# Tuning a minibinder against a Chitinophagaceae PH domain-containing protein

The target is a PH domain-containing protein from Chitinophagaceae.

Target sequence: MSKLPKRHFWEWFKRNNKEYLDLNNKSKKERSYWLHELNAHLRAYYKFFEYSMALPEKGIARLTITVNGRAMHFKKVDLFVATAPEIPGWSITALEEPMPVEFLLEKQMGEAGVDPAEFSFSFDGNDTELAHVIVYHPLCGDDNAARFLELAYGALYNLLGERSFGLDLGHLEVDNLSNANRDNVYPIDELPTHIGWRKSPVVVGPDGTLEGMGK

Starting binder: MINMTKEEIKEAFKEAAKDALENGSIVGYLSDGSYFVRSYDFDEDDTEEEVFRLYSILMSILRMLVF

A model of the two together, with the target as the first chain:
């Protein structure tokens, strides 16, 4: 599985990190070289590790190590990132974070004439450890279900973030909104909140207030 | 279920990603100023559902690309 110790990657990145801080000022050919170099060194440690990199004009650059939602690899990512050295100018994180819902609606769900505001969801069984989610859309039918399933997976990945998507989602289905029980259907942008409620059981505090949900 | 074989899913992704392909990997620039590199690797033991899920995640990233 692993071909090189993780220390070798971090030593290489520490030596070369300034090339990445300057990446936006490089030619297209030079940017491509450095982007592929990082990929090659990362995958020499573990073939399922991939990355994204945010390089703001001012402030801290971010290197994110991802396994594209494959929860079986999350522990390895966490251990890998935990050994990263402090590198001035860098924040090094494990797993992709949730996307703000307004960016998701702008970029992801409007494709091919699909109105992202019309996505909704329900849980199939609220007492299961892993969520079974049904995503509804008024245009979803038998002849386009695979397309809507693709859109739903992408939406959930970006809305929940990689860790929650990989650990909290057990099953995903799509269906026409006409088949939904309207008493238990919610807009898709509420899904992270509902997932949070499933993981944080309500307890009654000494003064009668609810704990685990009220913060 | 999903009415696509693993090979059909791989080909669909390859076609969708063709403009971002560099040296056998997908290289992209997102509208928020981020870079990423992805090698769309299947585990031979992945089910068709697991392959479709990975494909769907990668397609969501591709939709954010700036060319």
């Amino acid at each position: 599985m692993s071909k090189l110790p993780k220390r070798h990657f971090w030593e290489w990145f520490k030596r070369n990190n300034k090339e990445y801080l300057d990446l936006n000022n490089k030619s297209k050919k030079e940017r491509s070289y450095w982007l592929h170099e990082l990929n090659a060194h990362l995958r020499a440690y573990y073939k399922f590790f991939e990355y994204s990199m945010a390089l703001p004009e001012k402030g801290i650059a971010r290197l994110t190590i991802t396994v594209n939602g494959r929860a079986m690899h999350f522990k390895k990512v966490d251990l890998f990132v935990a050994t990263a050295p402090e590198i001035p100018g860098w924040s090094i994180t494990a797993l992709e974070e949730p996307m703000p819902v307004e960016f998701l609606l702008e970029k992801q769900m409007g494709e091919a004439g699909v109105d992202p505001a019309e996505f909704s969801f329900s849980f199939d069984g609220n007492d299961t450890e892993l969520a079974h989610v049904i995503v509804y859309h008024p245009l979803c039918g038998d002849d386009n279900a695979a397309r809507f399933l693709e859109l739903a997976y992408g939406a959930l990945y970006n809305l929940l973030g990689e860790r929650s998507f990989g650990l909290d989602l057990g099953h995903l289905e799509v269906d026409n909104l006409s088949n939904a029980n309207r008493d238990n259907v919610y807009p898709i942008d509420e899904l992270p909140t509902h997932i949070g409620w499933r993981k944080s059981p309500v307890v009654v505090g000494p003064d009668g207030t609810l704990e685990g949900m009220g913060k | 279920m999903i009415n696509m074989t693993k090979e059909e899913i791989k080909e669909a992704f390859k076609e969708a990603a063709k403009d971002a392909l560099e040296n056998g990997s997908i290289v992209g620039y997102l509208s928020d100023g981020s870079y990423f590199v992805r090698s769309y690797d299947f585990d031979e033991d992945d089910t068709e559902e697991e392959v479709f899920r990975l494909y769907s995640i990668l397609m969501s990233i591709l939709r954010m690309l700036v060319f």

All structures and binding effects here are computed predictions, so experiments might show something different.

## The binder's second helix

The first variant is Met59Ile, at a position on the binder's second helix where methionine rests against target Glu150. It is predicted to bind about as well as the starting design, which stays in place. Isoleucine reaches the same glutamate, and binder Ser39 picks up a hydrogen bond to target Asn39. The contact apparently does not need methionine's length.

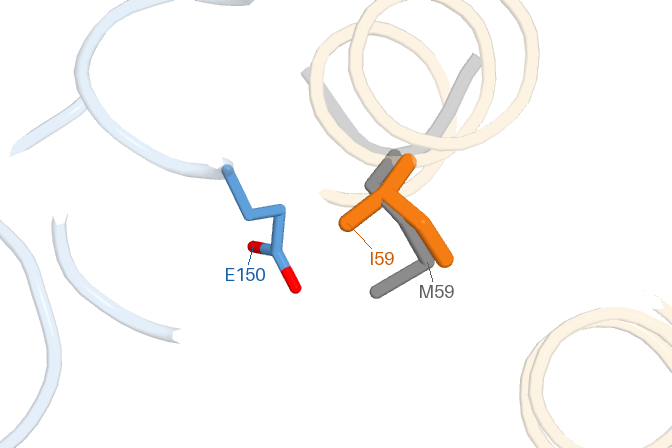
Met59Ile beside target Glu150, with the old side chain in gray, the new one in orange and target residues in blue. Here and below, any dashes link polar atoms that lie close in one sampled model; the description keeps to bonds found in a majority of the models.

Met59Trp replaces the same methionine, next to target Glu150, with a large aromatic ring. Predicted binding hardly moves, and methionine stays. Tryptophan also lies against Glu150, while contacts shuffle elsewhere: binder Tyr55 loses that glutamate, and binder Asp43 gains a salt bridge to target Lys47. Position 59 seems to accept quite different nonpolar shapes.

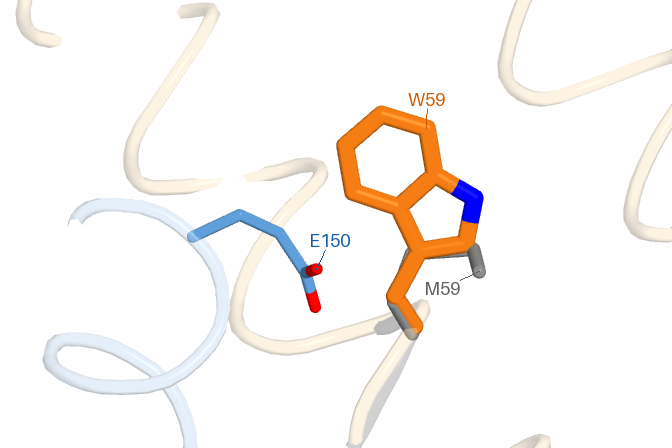
Met59Trp beside target Glu150.

One residue along, Ser60Thr alters a serine that sits against target Gly154 and hydrogen-bonds to target Asn158 and, through its backbone, Gln108. The variant is predicted to bind no better or worse and is set aside. Threonine keeps these partners, probably because it retains the hydroxyl and its extra methyl finds room.

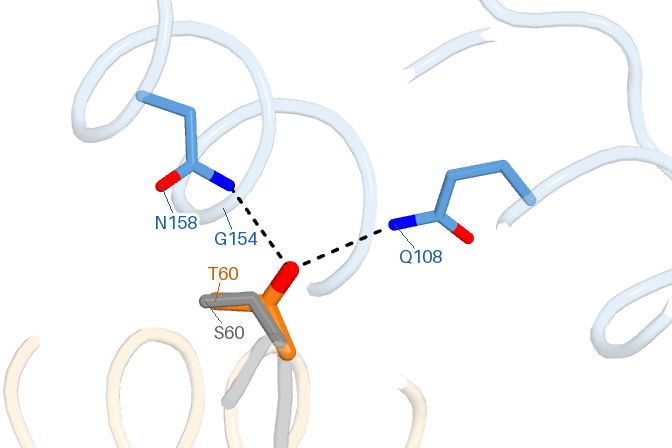
Ser60Thr with target Gln108, Gly154 and Asn158.

## A binder loop and the second strand

Glu22Ser shortens a loop residue that hydrogen-bonds to target Ser32, leans on target His36 and also bonds to that histidine through its backbone. Expected binding is essentially unchanged, so glutamate remains. Serine keeps only the backbone bond, suggesting that the glutamate's side-chain contacts add little in this pose.

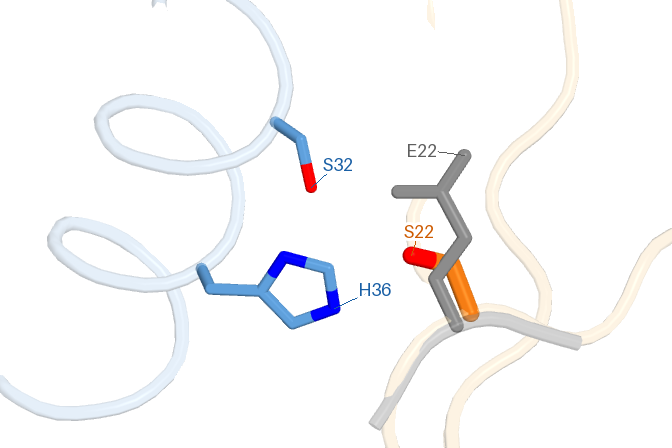
Glu22Ser near target Ser32 and His36.

On the binder's second strand, Ser34Leu enlarges a residue that only grazes target Met53 and Ala54. It is predicted to bind much like the starting design and is not kept. Leucine settles against Ala54, and new contacts appear elsewhere, including a backbone hydrogen bond between binder Gly33 and target Leu55. Extra contacts alone evidently do not guarantee a gain.

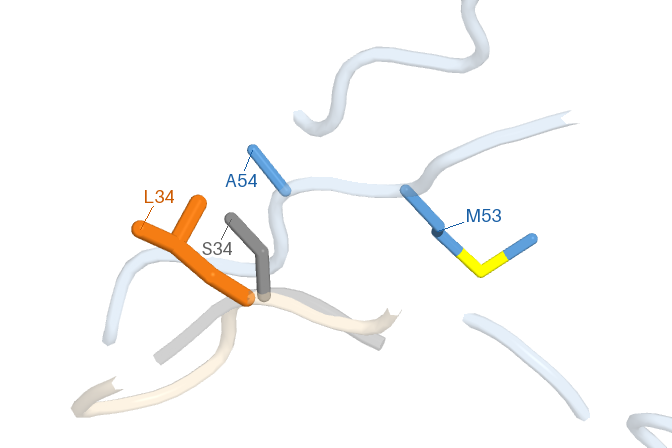
Ser34Leu beside target Met53 and Ala54.

Ser34Ala instead removes the hydroxyl from that lightly engaged serine. The binding prediction stays level, and serine is retained. Alanine brushes target Met53 and Ala54 just as faintly, so the hydroxyl probably does little for the interface.

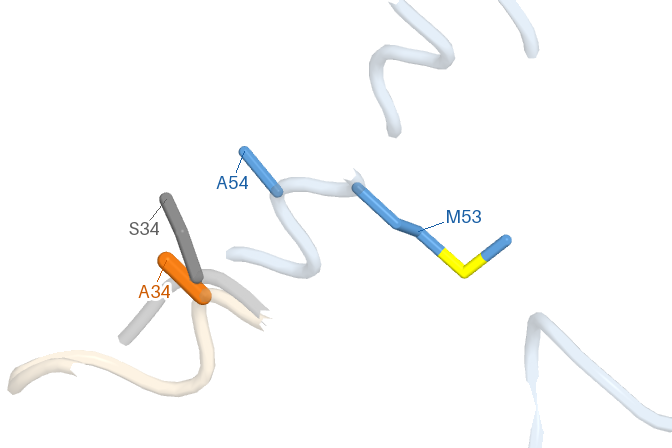
Ser34Ala beside target Met53 and Ala54.

Farther along the strand, Arg38Glu reverses a charge. The arginine forms a salt bridge with target Glu96, lies against target Glu50, and hydrogen-bonds to target Asn68 and the backbone of target Tyr51. This variant is predicted to bind worse, so arginine stays. The new glutamate loses those interactions and puts a negative charge near target Glu50, and hydrogen bonds gained by the binder's second helix do not compensate. This acidic patch likely prefers a long, positive hydrogen-bond donor.

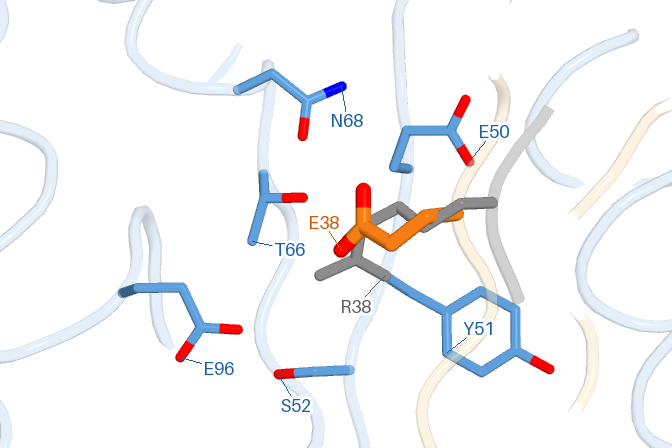
Arg38Glu among target Glu50, Tyr51, Ser52, Thr66, Asn68 and Glu96.

## Around the strand and the loop leading to the helix

Tyr40Phe takes the hydroxyl off a binder loop residue that has no lasting contact with the target. The variant is predicted to bind better and becomes the best design so far. Phenylalanine makes no lasting contact either. Elsewhere, binder Gly33 pairs with the backbone of target Leu55, binder Asp43 forms a salt bridge with target Lys47, and binder Glu22 now bonds to target His36 through its side chain rather than its backbone. The effect may be indirect, but the contacts do not explain it: the Gly33 and Asp43 interactions also appear with Met59Trp, without benefit.

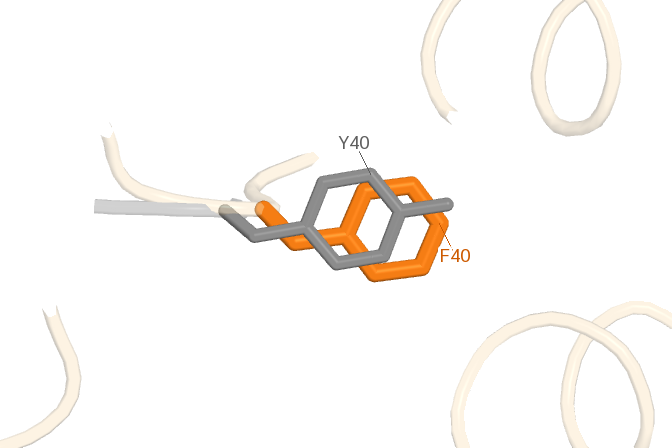
Tyr40Phe, with no target residue close enough to be drawn.

With Phe40 carried forward, Tyr55Phe makes the same substitution on the second helix, where the tyrosine touches target Glu150. Predicted binding matches that of the best design so far, and the change is dropped. Phenylalanine preserves the contact, which suggests that the ring supplies it.

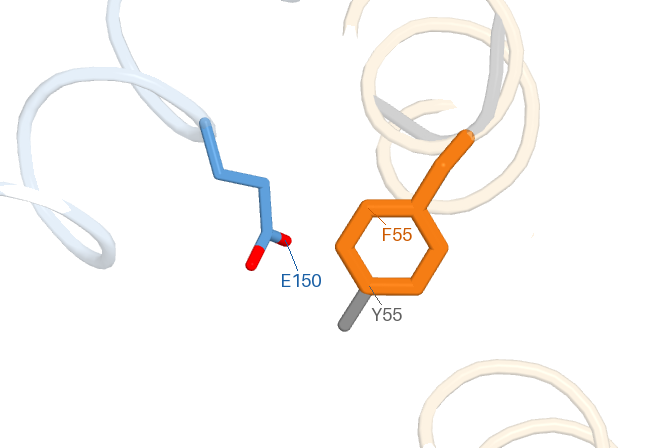
Tyr55Phe beside target Glu150.

Ser34Asn puts an amide at the strand position that skims target Met53 and Ala54. It makes no real difference to predicted binding, and serine stays. Asparagine rests against Ala54, as leucine does. With small, bulky and polar replacements all neutral, this position looks permissive.

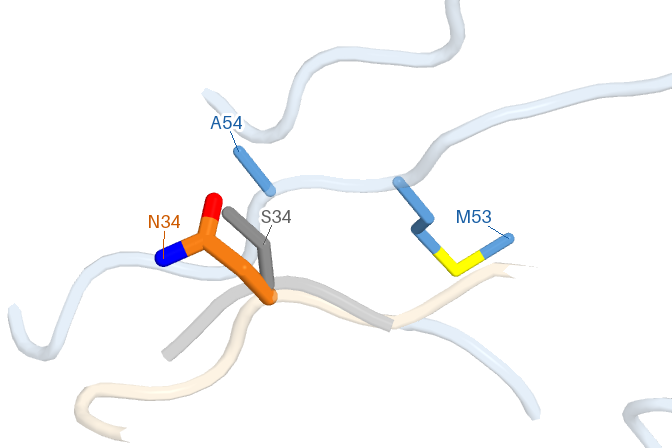
Ser34Asn beside target Met53 and Ala54.

Asp41Arg reverses a charge in the loop after the strand. The aspartate has a salt bridge to target Arg43 and a backbone hydrogen bond to target Arg70. The variant is predicted to bind better, and Arg41 joins Phe40 in the best design so far. The arginine hydrogen-bonds to the backbone of target Lys47, although it sits near the like charge of target Arg43.

The whole pose also shifts. Binder Glu22 trades its hydrogen bonds to target Ser32 and His36 for a salt bridge with target Arg31, binder Asn23 engages target Ser32, and binder Gly33 lets go of target Leu55. Local charges alone would argue against this change, so the gain may come from the new seating as a whole.

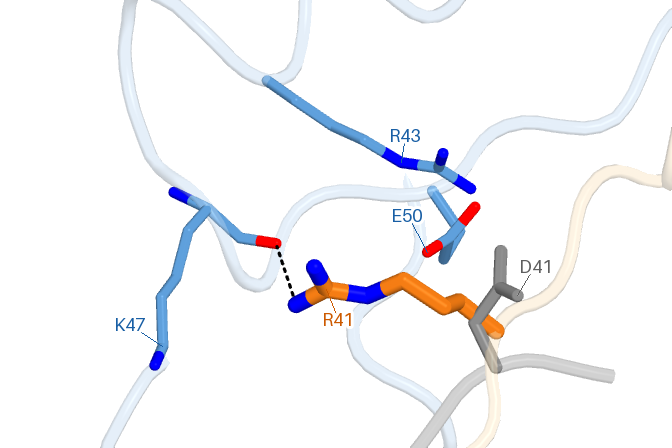
Asp41Arg with target Arg43, Lys47 and Glu50, the old binder laid onto the new pose.

## Side chains across the sheet and helix

Leu30Phe places a ring on the binder's first strand, where leucine only just reaches target Ala54. The variant is predicted to bind about the same and is not adopted. Phenylalanine finds no stable partner, and binder Phe52 slips away from target Ala146. Position 30 appears peripheral.

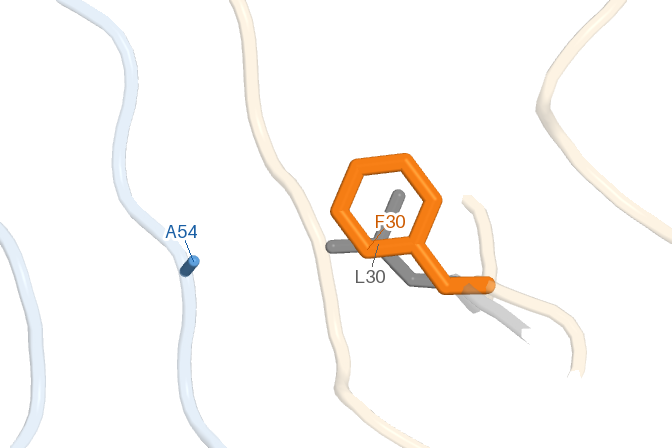
Leu30Phe near target Ala54.

On the second helix, Arg53Met removes the charge from a side chain lying across target Tyr153 and Phe165. Modelled binding holds steady, leaving arginine in place. Methionine covers the same rings, while binder Arg63 gains a salt bridge to target Glu111. What these aromatics need is probably the long aliphatic stretch that both side chains offer.

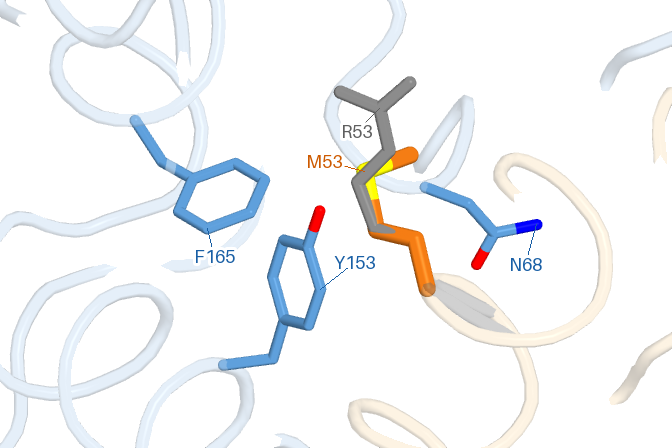
Arg53Met with target Asn68, Tyr153 and Phe165.

Tyr35Asp puts a short acid on the second strand. The tyrosine nestles against target Leu23, Asn24 and Leu55, hydrogen-bonds to target Arg31, and pairs its backbone with that of Leu55. This variant is predicted to bind far worse and is discarded. Aspartate keeps only the backbone pairing. Binder Ile2, Glu22 and Asn23 also lose contacts, and new ones from binder Tyr29 to target Leu35 and His36 do not make up the loss. The likely cause is that a carboxylate can neither fill the ring's space nor sit comfortably between leucines.

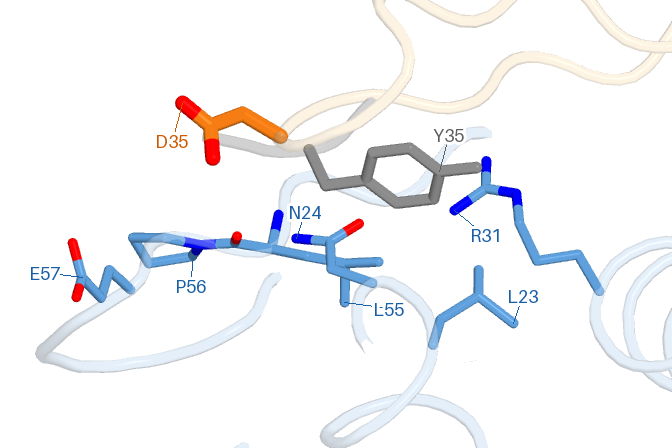
Tyr35Asp among target Leu23, Asn24, Arg31, Leu55, Pro56 and Glu57.

Glu50Ser, on the binder's second helix, replaces a glutamate that forms a salt bridge with target Arg70. Predicted binding is little affected, and glutamate is retained. Serine has no persistent target contact, so the bridge seems dispensable, perhaps because binder Asp46 also pairs with that arginine.

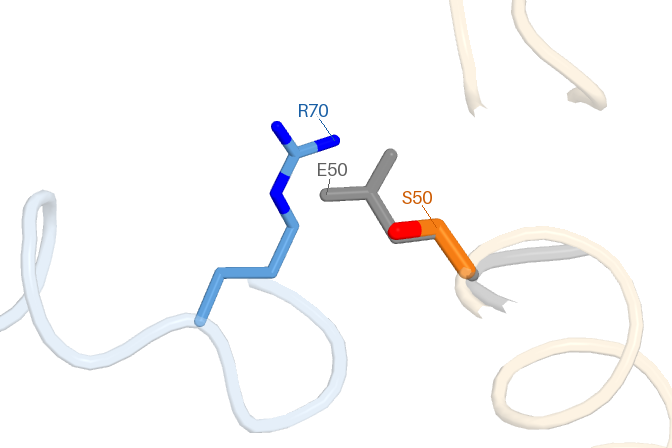
Glu50Ser near target Arg70.

Phe52Ile trims a ring on the same helix that spans target Ala146, Leu149, Glu150 and Tyr153. The variant is predicted to bind comparably to the best design so far, which stands. Isoleucine touches only Tyr153, but binder Met1 now contacts target Ala146 and Glu150, possibly offsetting the loss.

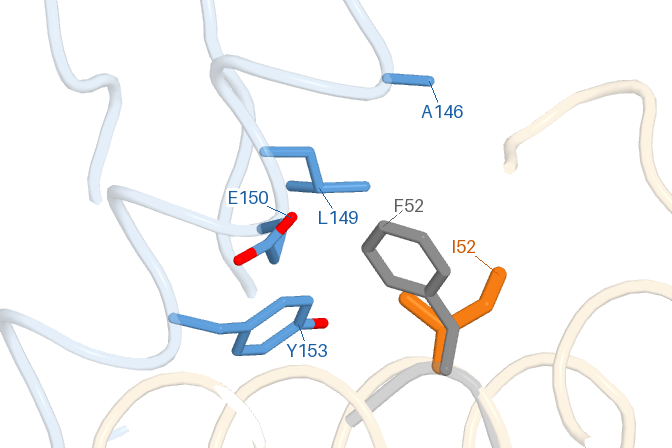
Phe52Ile with target Ala146, Leu149, Glu150 and Tyr153.

## The whole interface

The best design overall carries Tyr40Phe + Asp41Arg. It is predicted to bind far better than the starting design, and its interface is modelled with confidence.

Final binder: MINMTKEEIKEAFKEAAKDALENGSIVGYLSDGSYFVRSFRFDEDDTEEEVFRLYSILMSILRMLVF

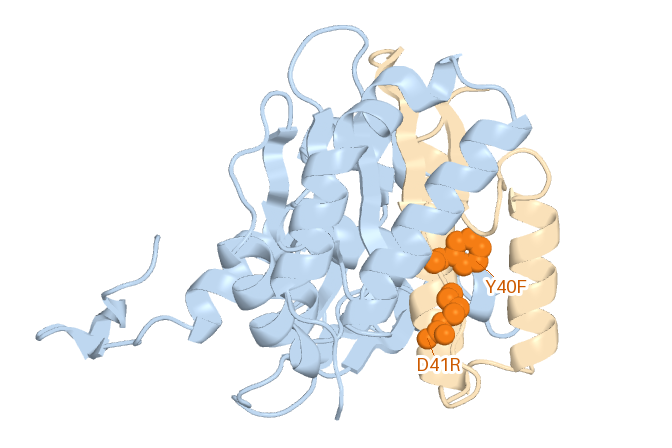
The final complex, with the target in pale blue, the binder in pale orange and the side chains of Tyr40Phe + Asp41Arg as orange spheres.

The predictions favor a binder whose second strand pairs with the backbone of target Tyr51, Met53 and Leu55. On that strand, they favor a large aromatic at position 35, against target Leu23 and Leu55, and a positive hydrogen-bond donor at 38, facing target Asn68 and Glu96. Acidic residues are the thing to avoid at both, especially at 35, though no other replacements are tested there. In the following loop, they prefer phenylalanine to tyrosine at 40 and arginine to aspartate at 41, possibly for how these seat the binder.

The binder's second helix covers the target surface around Glu150, Tyr153 and Tyr157 and is more forgiving. It accepts the nonpolar alternatives tried at binder positions 52, 53, 55 and 59, and either small hydroxyl-bearing residue at 60. Neither these changes nor those tried at binder positions 22, 30, 34 and 50 improve predicted binding.